# A nanobody against Streptomyces DsbA

The target was the disulfide bond formation protein DsbA from Streptomyces, possibly a single domain of it. The site spanned a largely helical surface and adjoining strands.

Target sequence: MNDSSTARPAPVVLEVWCDLQCPDCRDALADLRALRARYGDRLEPRLRHFPLEKNKHAFAAAQAAEEAAEQGAAWPYVEAVLGRVEELNRGGEDFLVSVARELGLDAEEFDTALIDGRHILIVDADQAEGKAIGVTGTPTYVIGGERLDGGKSQEGLRGRIEEIADRLLAERA

Starting nanobody: EVQLVESGGGLVQAGESLRLSCAASGSISSLIYMGWYRQPPGKQREGVAAIISSDITLYAESVKGRFAISKANAKNTVYLQMNSLRPEDTAVYYCKVKDSYGYYWGQGTQVTVSS

Predicted starting complex, target first:
Amino acid sequence: MNDSSTARPAPVVLEVWCDLQCPDCRDALADLRALRARYGDRLEPRLRHFPLEKNKHAFAAAQAAEEAAEQGAAWPYVEAVLGRVEELNRGGEDFLVSVARELGLDAEEFDTALIDGRHILIVDADQAEGKAIGVTGTPTYVIGGERLDGGKSQEGLRGRIEEIADRLLAERA
Amino acid sequence: EVQLVESGGGLVQAGESLRLSCAASGSISSLIYMGWYRQPPGKQREGVAAIISSDITLYAESVKGRFAISKANAKNTVYLQMNSLRPEDTAVYYCKVKDSYGYYWGQGTQVTVSS
């Protein structure tokens, strides 16, 4: 009898290009939660940073999300910041550090990380890739090689994502 | 889970070159981000160079034109070519990669540049 371990099929990757100061990205959280509930481990969301120039705290928020990822709390941090975008608008980096504290993360390390630039390069790299693939606004989704522009004009977007995910999962089955 | 092993560090004189290698336990073609960080003596860790899944490369301003990041998918290895080394490049150099689950760091390799 041959010993064959069937590797689990790779999950369908859903890239979500976000600006963490963008209210439309906040509105997208409900869709992301529904997609995770439907697909579980078969769908892998990846946060991709695309801070818009008009949003003066977005770059710092992206750096903060990377620090939260280092501390094991990437998505809880992103959800907390996006859920309170108005507080980010008013409080900037102080708000970003306060969210880390509320989540039980190392807030002193957050404060240091926002000052010493340790995450600048990874945020710049995401932004450069986003521009190269045609991202011009947030949220933007990439799944199965298809770029789907989000925002206020994108009714039915979750349904289109599900259609692509279902097709890709069927092809891998 | 990705395991990383850096090599290629050592002691060199200013103006010389070193090539750092970061061998990964799995395929690097699935990684979102592959990069090099360094921690100079008594200073905070800082980013040096990155290569992302679309092969775009980025560099810290202090190393542009002197350092080059590359990857060899067939060898599951990321490289940092460091030319025209200066004493201020002295640091422990770390390979860092990202997948959808988090970040992974190598153990670090010491680079010392004497004047």

Numbering is sequential along each chain, not by an antibody scheme. Every structure and every effect on binding came from a computer model, with nothing measured.

On the target, Glu66, Ala69 and Glu70 formed an acidic patch facing the binder's CDR3. CDR2 lay along the helix running from Leu121 to Glu129, while CDR1 reached Ile122 and the strand residue Arg46. Each round altered the parent, the best design up to that point. All substitutions were in the binder.

## CDR1 and the Leu121 helix

Round 1 combined S30T and Y33L. Ser30 had no steady contact, while Tyr33 rested on the target's Ile122. The variant ranked worse, and the model could not place it confidently. Losing the ring may have weakened the packing, though the two substitutions were not separated.

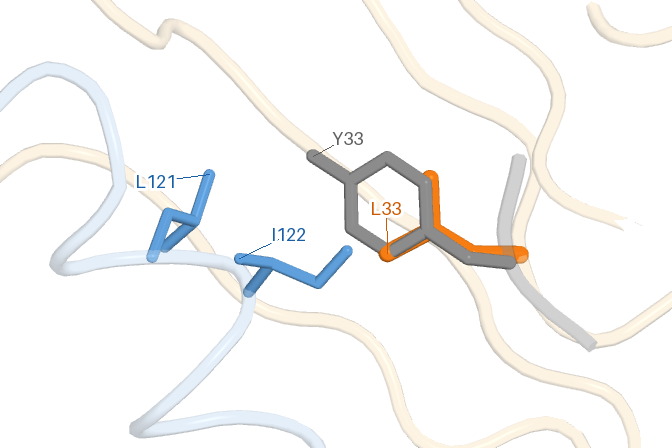
Y33L laid onto the parent's pose near Leu121 and Ile122, with the old side chain gray, the new one orange and target residues blue. The close-ups each come from a single predicted structure, whose polar contacts are dashed; the text goes by what most predictions agree on, which may be fewer bonds.

Round 2 paired I32L with Y33F, at residues touching the target's Arg46 and Ile122 respectively. This design scored above the parent and replaced it. Leu32 made no steady contact, but Phe33 covered both Ile122 and Ala125. A ring without a hydroxyl plausibly suited that nonpolar surface.

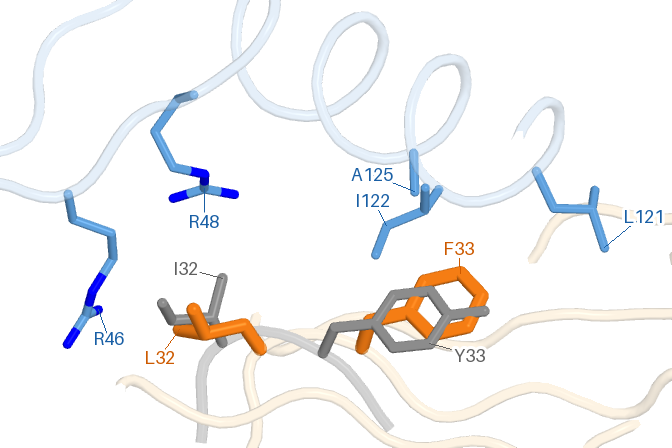
I32L and Y33F with the target's Arg46, Ile122 and Ala125.

Round 3 brought L32Y and L58S. Leu32 was free of the target, and Leu58 lay against its Asp124 and Ala125. By the model, the variant was more likely to bind, so it became the parent. The pose shifted: Tyr32 met Arg46, Ser58 met Leu121, and the binder's Ser54 gained a hydrogen bond to Glu129, although Phe33 left Ala125. The smaller residue at 58 may have let CDR2 settle differently.

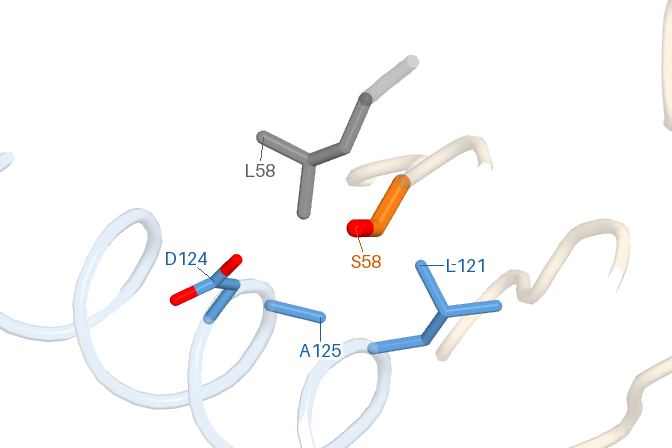
L58S beside the target's Leu121, Asp124 and Ala125.

## CDR3 and the neighbouring loops

In round 4, K96V and G102P replaced a lysine salt-bridged to the target's Glu70 and a glycine grazing Ala69. The pair scored below the parent. Val96 made no steady contact, Pro102 still only brushed Ala69, and the binder's Tyr103 lost packing against Glu66 and Ala69. New hydrogen bonds from Tyr32 to the target's Arg48 and Asp126 apparently could not offset these losses.

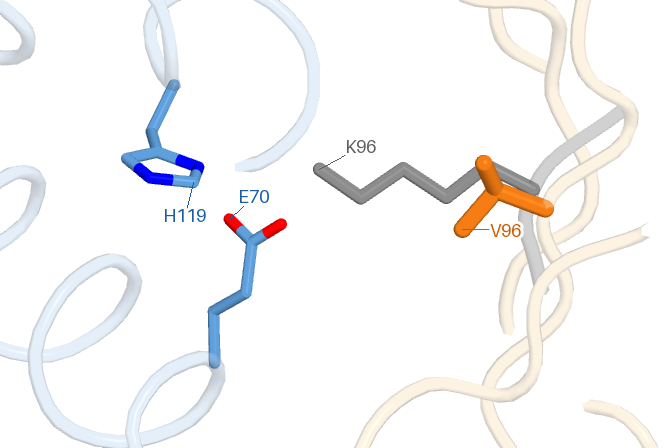
K96V near the target's Glu70 and His119.

Round 5 tested Y32W and S54Y. Tyr32 leaned on Arg46, and Ser54 hydrogen-bonded to Glu129. The ranking fell sharply. Trp32 reached the target's Arg48 as well, and Tyr54 touched Glu129 and Ile133, but the hydrogen bond disappeared and several contacts in and beside CDR3 were lost. The added bulk may have disturbed the fit.

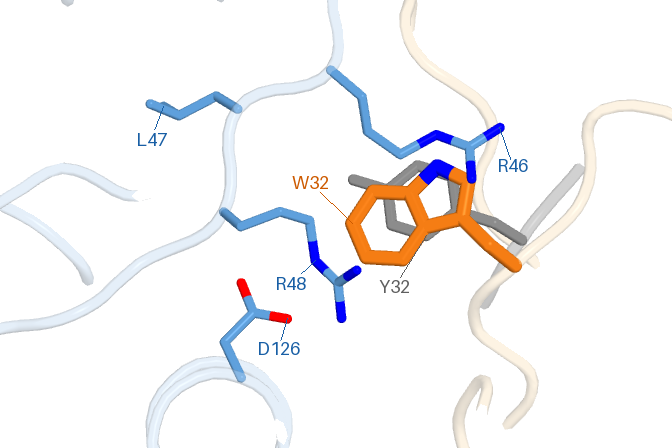
Y32W with the target's Arg46, Arg48 and Asp126.

Round 6 made a single substitution, D55G, at a CDR2 residue with no steady target contact. It ranked better and was carried forward. Gly55 made no contact either, so contacts did not explain the gain. Glycine may have eased the loop's turn, or removing a negative charge may have helped near an acidic helix.

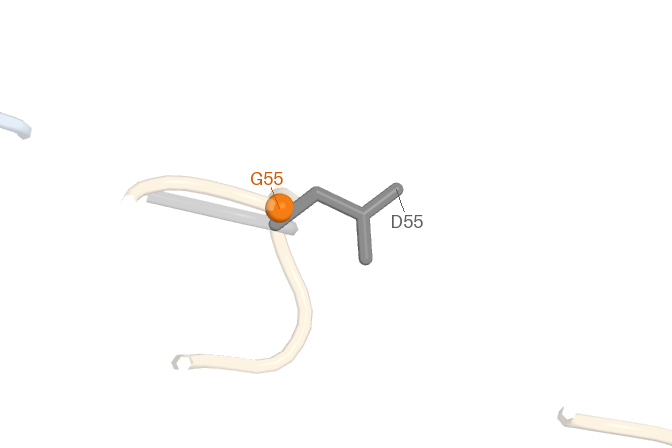
D55G, with no target residue close enough to draw.

Round 7 tried Y101G, at a CDR3 ring lying against the target's Glu44 and Trp75. It scored about level with the parent, which was retained. Gly101 touched nothing steadily, and hydrogen bonds from the binder's Ser30 backbone to Arg46 and from Ser100 to Glu44 also vanished. These peripheral contacts seemed to contribute little.

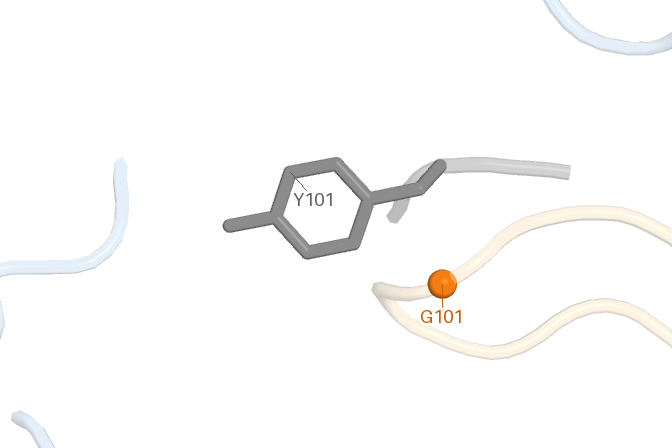
Y101G with the parent laid onto the new pose and no target residue close enough to draw.

## The glutamates on either side of the site

Round 8 combined K96R and Y103R. Lys96 paired with the target's Glu70, while Tyr103 hydrogen-bonded to Glu66 and packed against Glu66, Ala69 and Glu70. The model judged the variant far less likely to bind and found no reliable placement. Positive charge alone was apparently insufficient for this acidic patch, where side-chain shape probably mattered too.

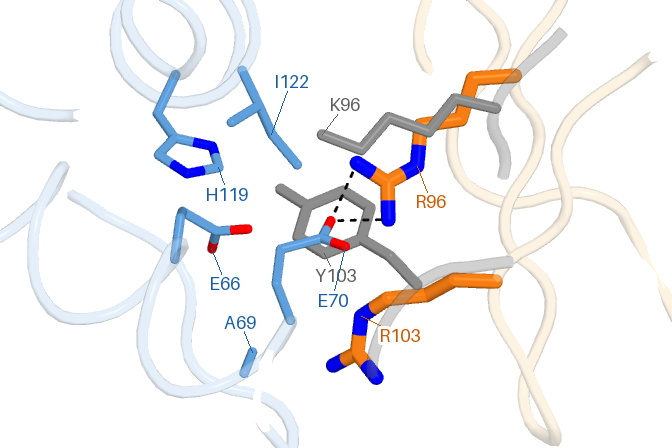
K96R and Y103R by the target's Glu66, Ala69 and Glu70.

Round 9 joined Y32W to S54Q. In this parent, Tyr32 contacted Arg46 and Arg48, and Ser54 still hydrogen-bonded to Glu129. The result scored far below the parent. Trp32 spread onto the target's Ile122 and Asp126, while Gln54 touched Glu129 without the hydrogen bond. As in round 5, either the tryptophan or the loss of serine could have been responsible.

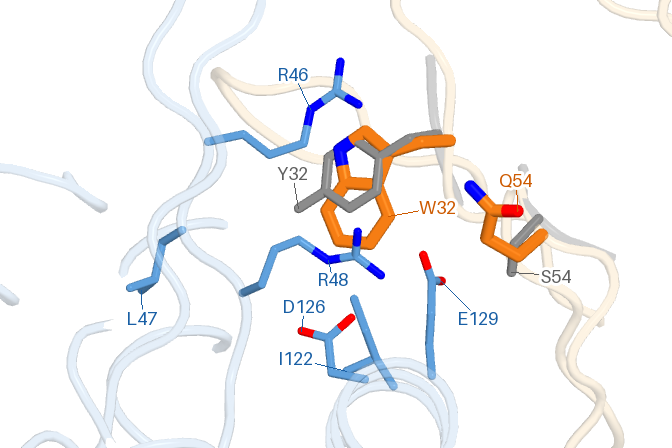
Y32W and S54Q with the target's Arg46, Arg48, Ile122, Asp126 and Glu129.

Round 10 introduced I52Y and S54N. Ile52 sat on the target's Ala125 and Glu129, next to the Ser54 hydrogen bond. This design ranked much worse, with no dependable pose. Tyrosine may have crowded the helix, and asparagine may have been unable to reproduce serine's short reach to Glu129.

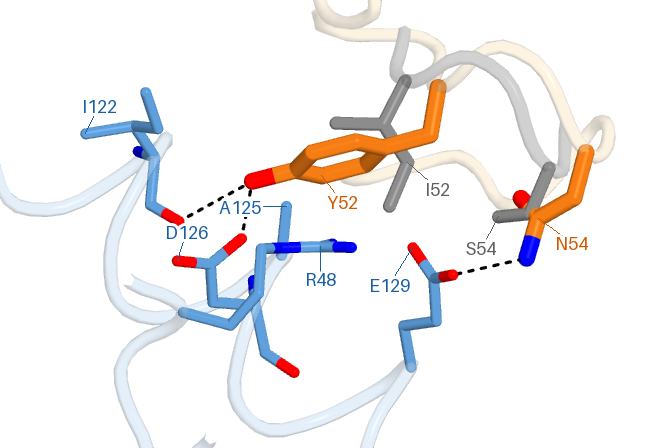
I52Y and S54N near the target's Ala125, Asp126 and Glu129.

Round 11 made Y32F and Y101R, at rings touching the target's Arg46 and Arg48, and Glu44 and Trp75, respectively. The variant scored above the parent and took its place. Phe32 kept Arg46, Arg101 had no steady partner, and the binder's Ser58 gained a hydrogen bond to the Leu121 backbone. The peripheral bonds lost in round 7 went again. The new bond, or a positive charge near an acidic surface, might explain the gain.

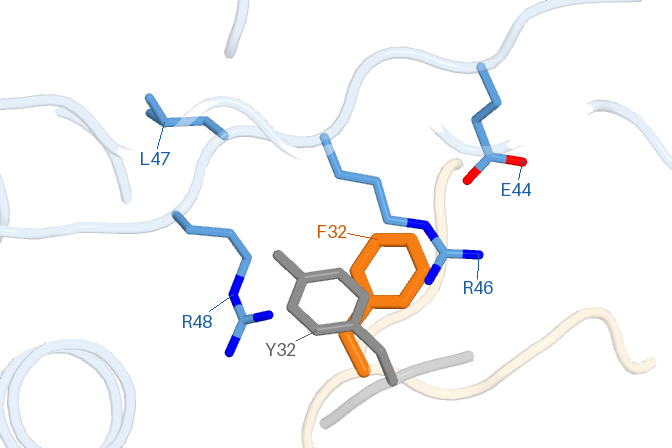
Y32F beside the target's Glu44, Arg46 and Arg48.

## The CDR2 face and the acidic patch

Round 12 paired Y59Q with Y103L. Tyr59 only skimmed the target's Leu121, whereas Tyr103 bonded to Glu66 and covered Ala69 and Glu70. The design fell far below the parent and could not be positioned with confidence. Leucine offered neither ring nor hydroxyl, making position 103 the likelier cause.

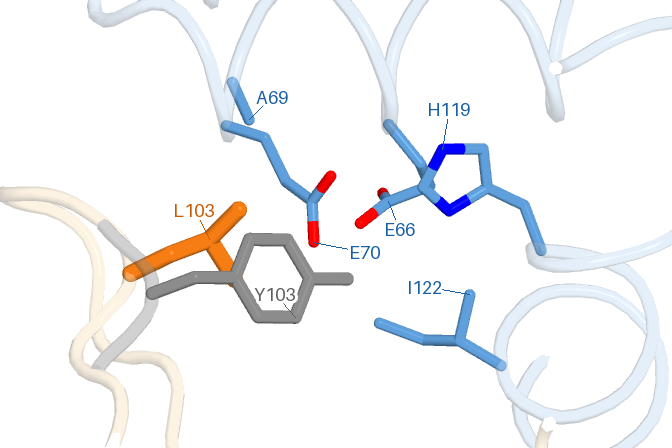
Y103L with the target's Glu66, Ala69 and Glu70.

Round 13 combined F32L, I52L and I56M. Phe32 touched Arg46, Ile52 touched Ala125 and Glu129, and Ile56 lay across Ala125, Ala128 and Glu129. Binding became more likely by the model, and all three were kept. Leu32 and Met56 preserved their predecessors' contacts, Leu52 retained only Ala125, and the binder's Ser58 also reached Ala125. Side chains without β-branching may have fitted the helix more easily, but no substitution was tested alone.

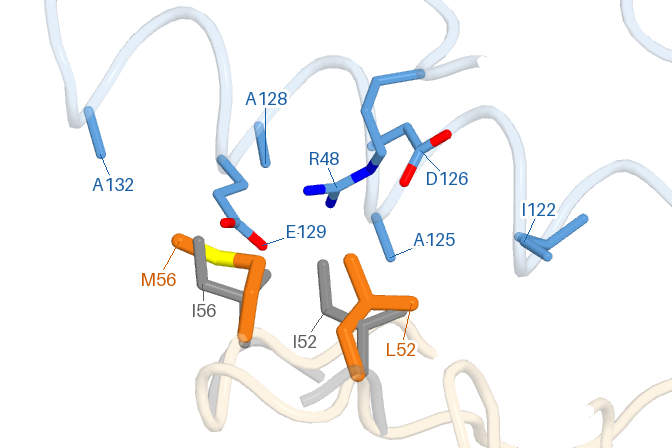
I52L and I56M along the target's Ala125, Ala128 and Glu129.

Round 14 tested S58T and Y103K. Ser58 bonded to the Leu121 backbone and touched Leu121 and Ala125, while Tyr103 held its place on the acidic patch. The variant ranked far worse and had no convincing pose. Every replacement of Tyr103 had ended this way, suggesting a need for tyrosine, although each came with another substitution.

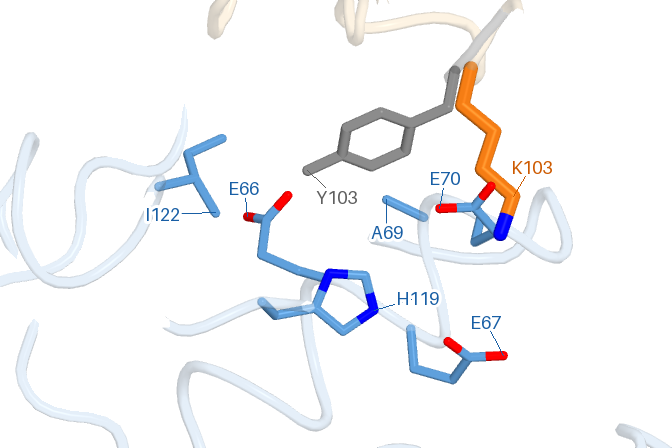
Y103K laid onto the parent's pose near the target's Glu66, Ala69 and Glu70.

Round 15 made A50I and K96R. Ala50 rested on the target's Leu121, and Lys96 paired with Glu70. Predicted binding was much less likely than for the parent. Yet Arg96 kept the salt bridge and Ile50 added Ala125, so the contacts did not account for the drop. Either larger side chain may have strained the fit.

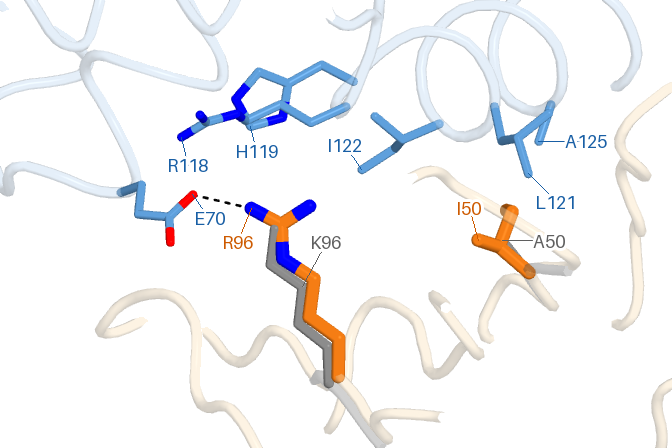
A50I and K96R with the target's Glu70, Leu121 and Ala125.

## What the target wants from a binder

The best design came from round 13. It carried I32L, Y33F, I52L, D55G, I56M, L58S and Y101R, ranked far better than the start, and had a confidently predicted interface.

Final nanobody: EVQLVESGGGLVQAGESLRLSCAASGSISSLLFMGWYRQPPGKQREGVAAILSSGMTSYAESVKGRFAISKANAKNTVYLQMNSLRPEDTAVYYCKVKDSRGYYWGQGTQVTVSS

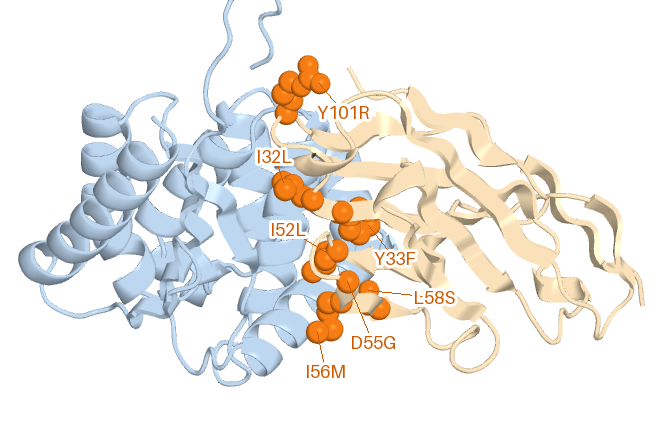
The final complex, with the target pale blue, the binder pale orange and side chains that differ from the start as orange spheres.

At the acidic patch, the predictions favored keeping the binder's Lys96 against Glu70 and Tyr103 bonded to Glu66 and lying over Ala69 and Glu70. The binder's Lys98 and Trp105 also engaged Glu66 and Glu70 respectively, and Tyr37 bonded to the Arg118 backbone, but none of the three was varied.

Along the target's helix, they favored nonpolar packing: Phe33 on Ile122, a small Ala50 on Leu121, Leu52 on Ala125, and Met56 across Ala125, Ala128 and Glu129. Short hydroxyl side chains complemented this, with Ser54 bonding to Glu129 and Ser58 to the Leu121 backbone. Glycine was preferred to aspartate at binder position 55, the only gain traced to one substitution. Position 32 accepted leucine, phenylalanine or tyrosine near Arg46, and position 101 needed no steady contact.

The predictions argued against replacing Lys96, Tyr103 or Ser54, and against tryptophan at 32, tyrosine at 52 or isoleucine at 50, though all these warnings rest on paired substitutions. Bulkier residues that touched more of the target repeatedly appeared in designs that ranked worse.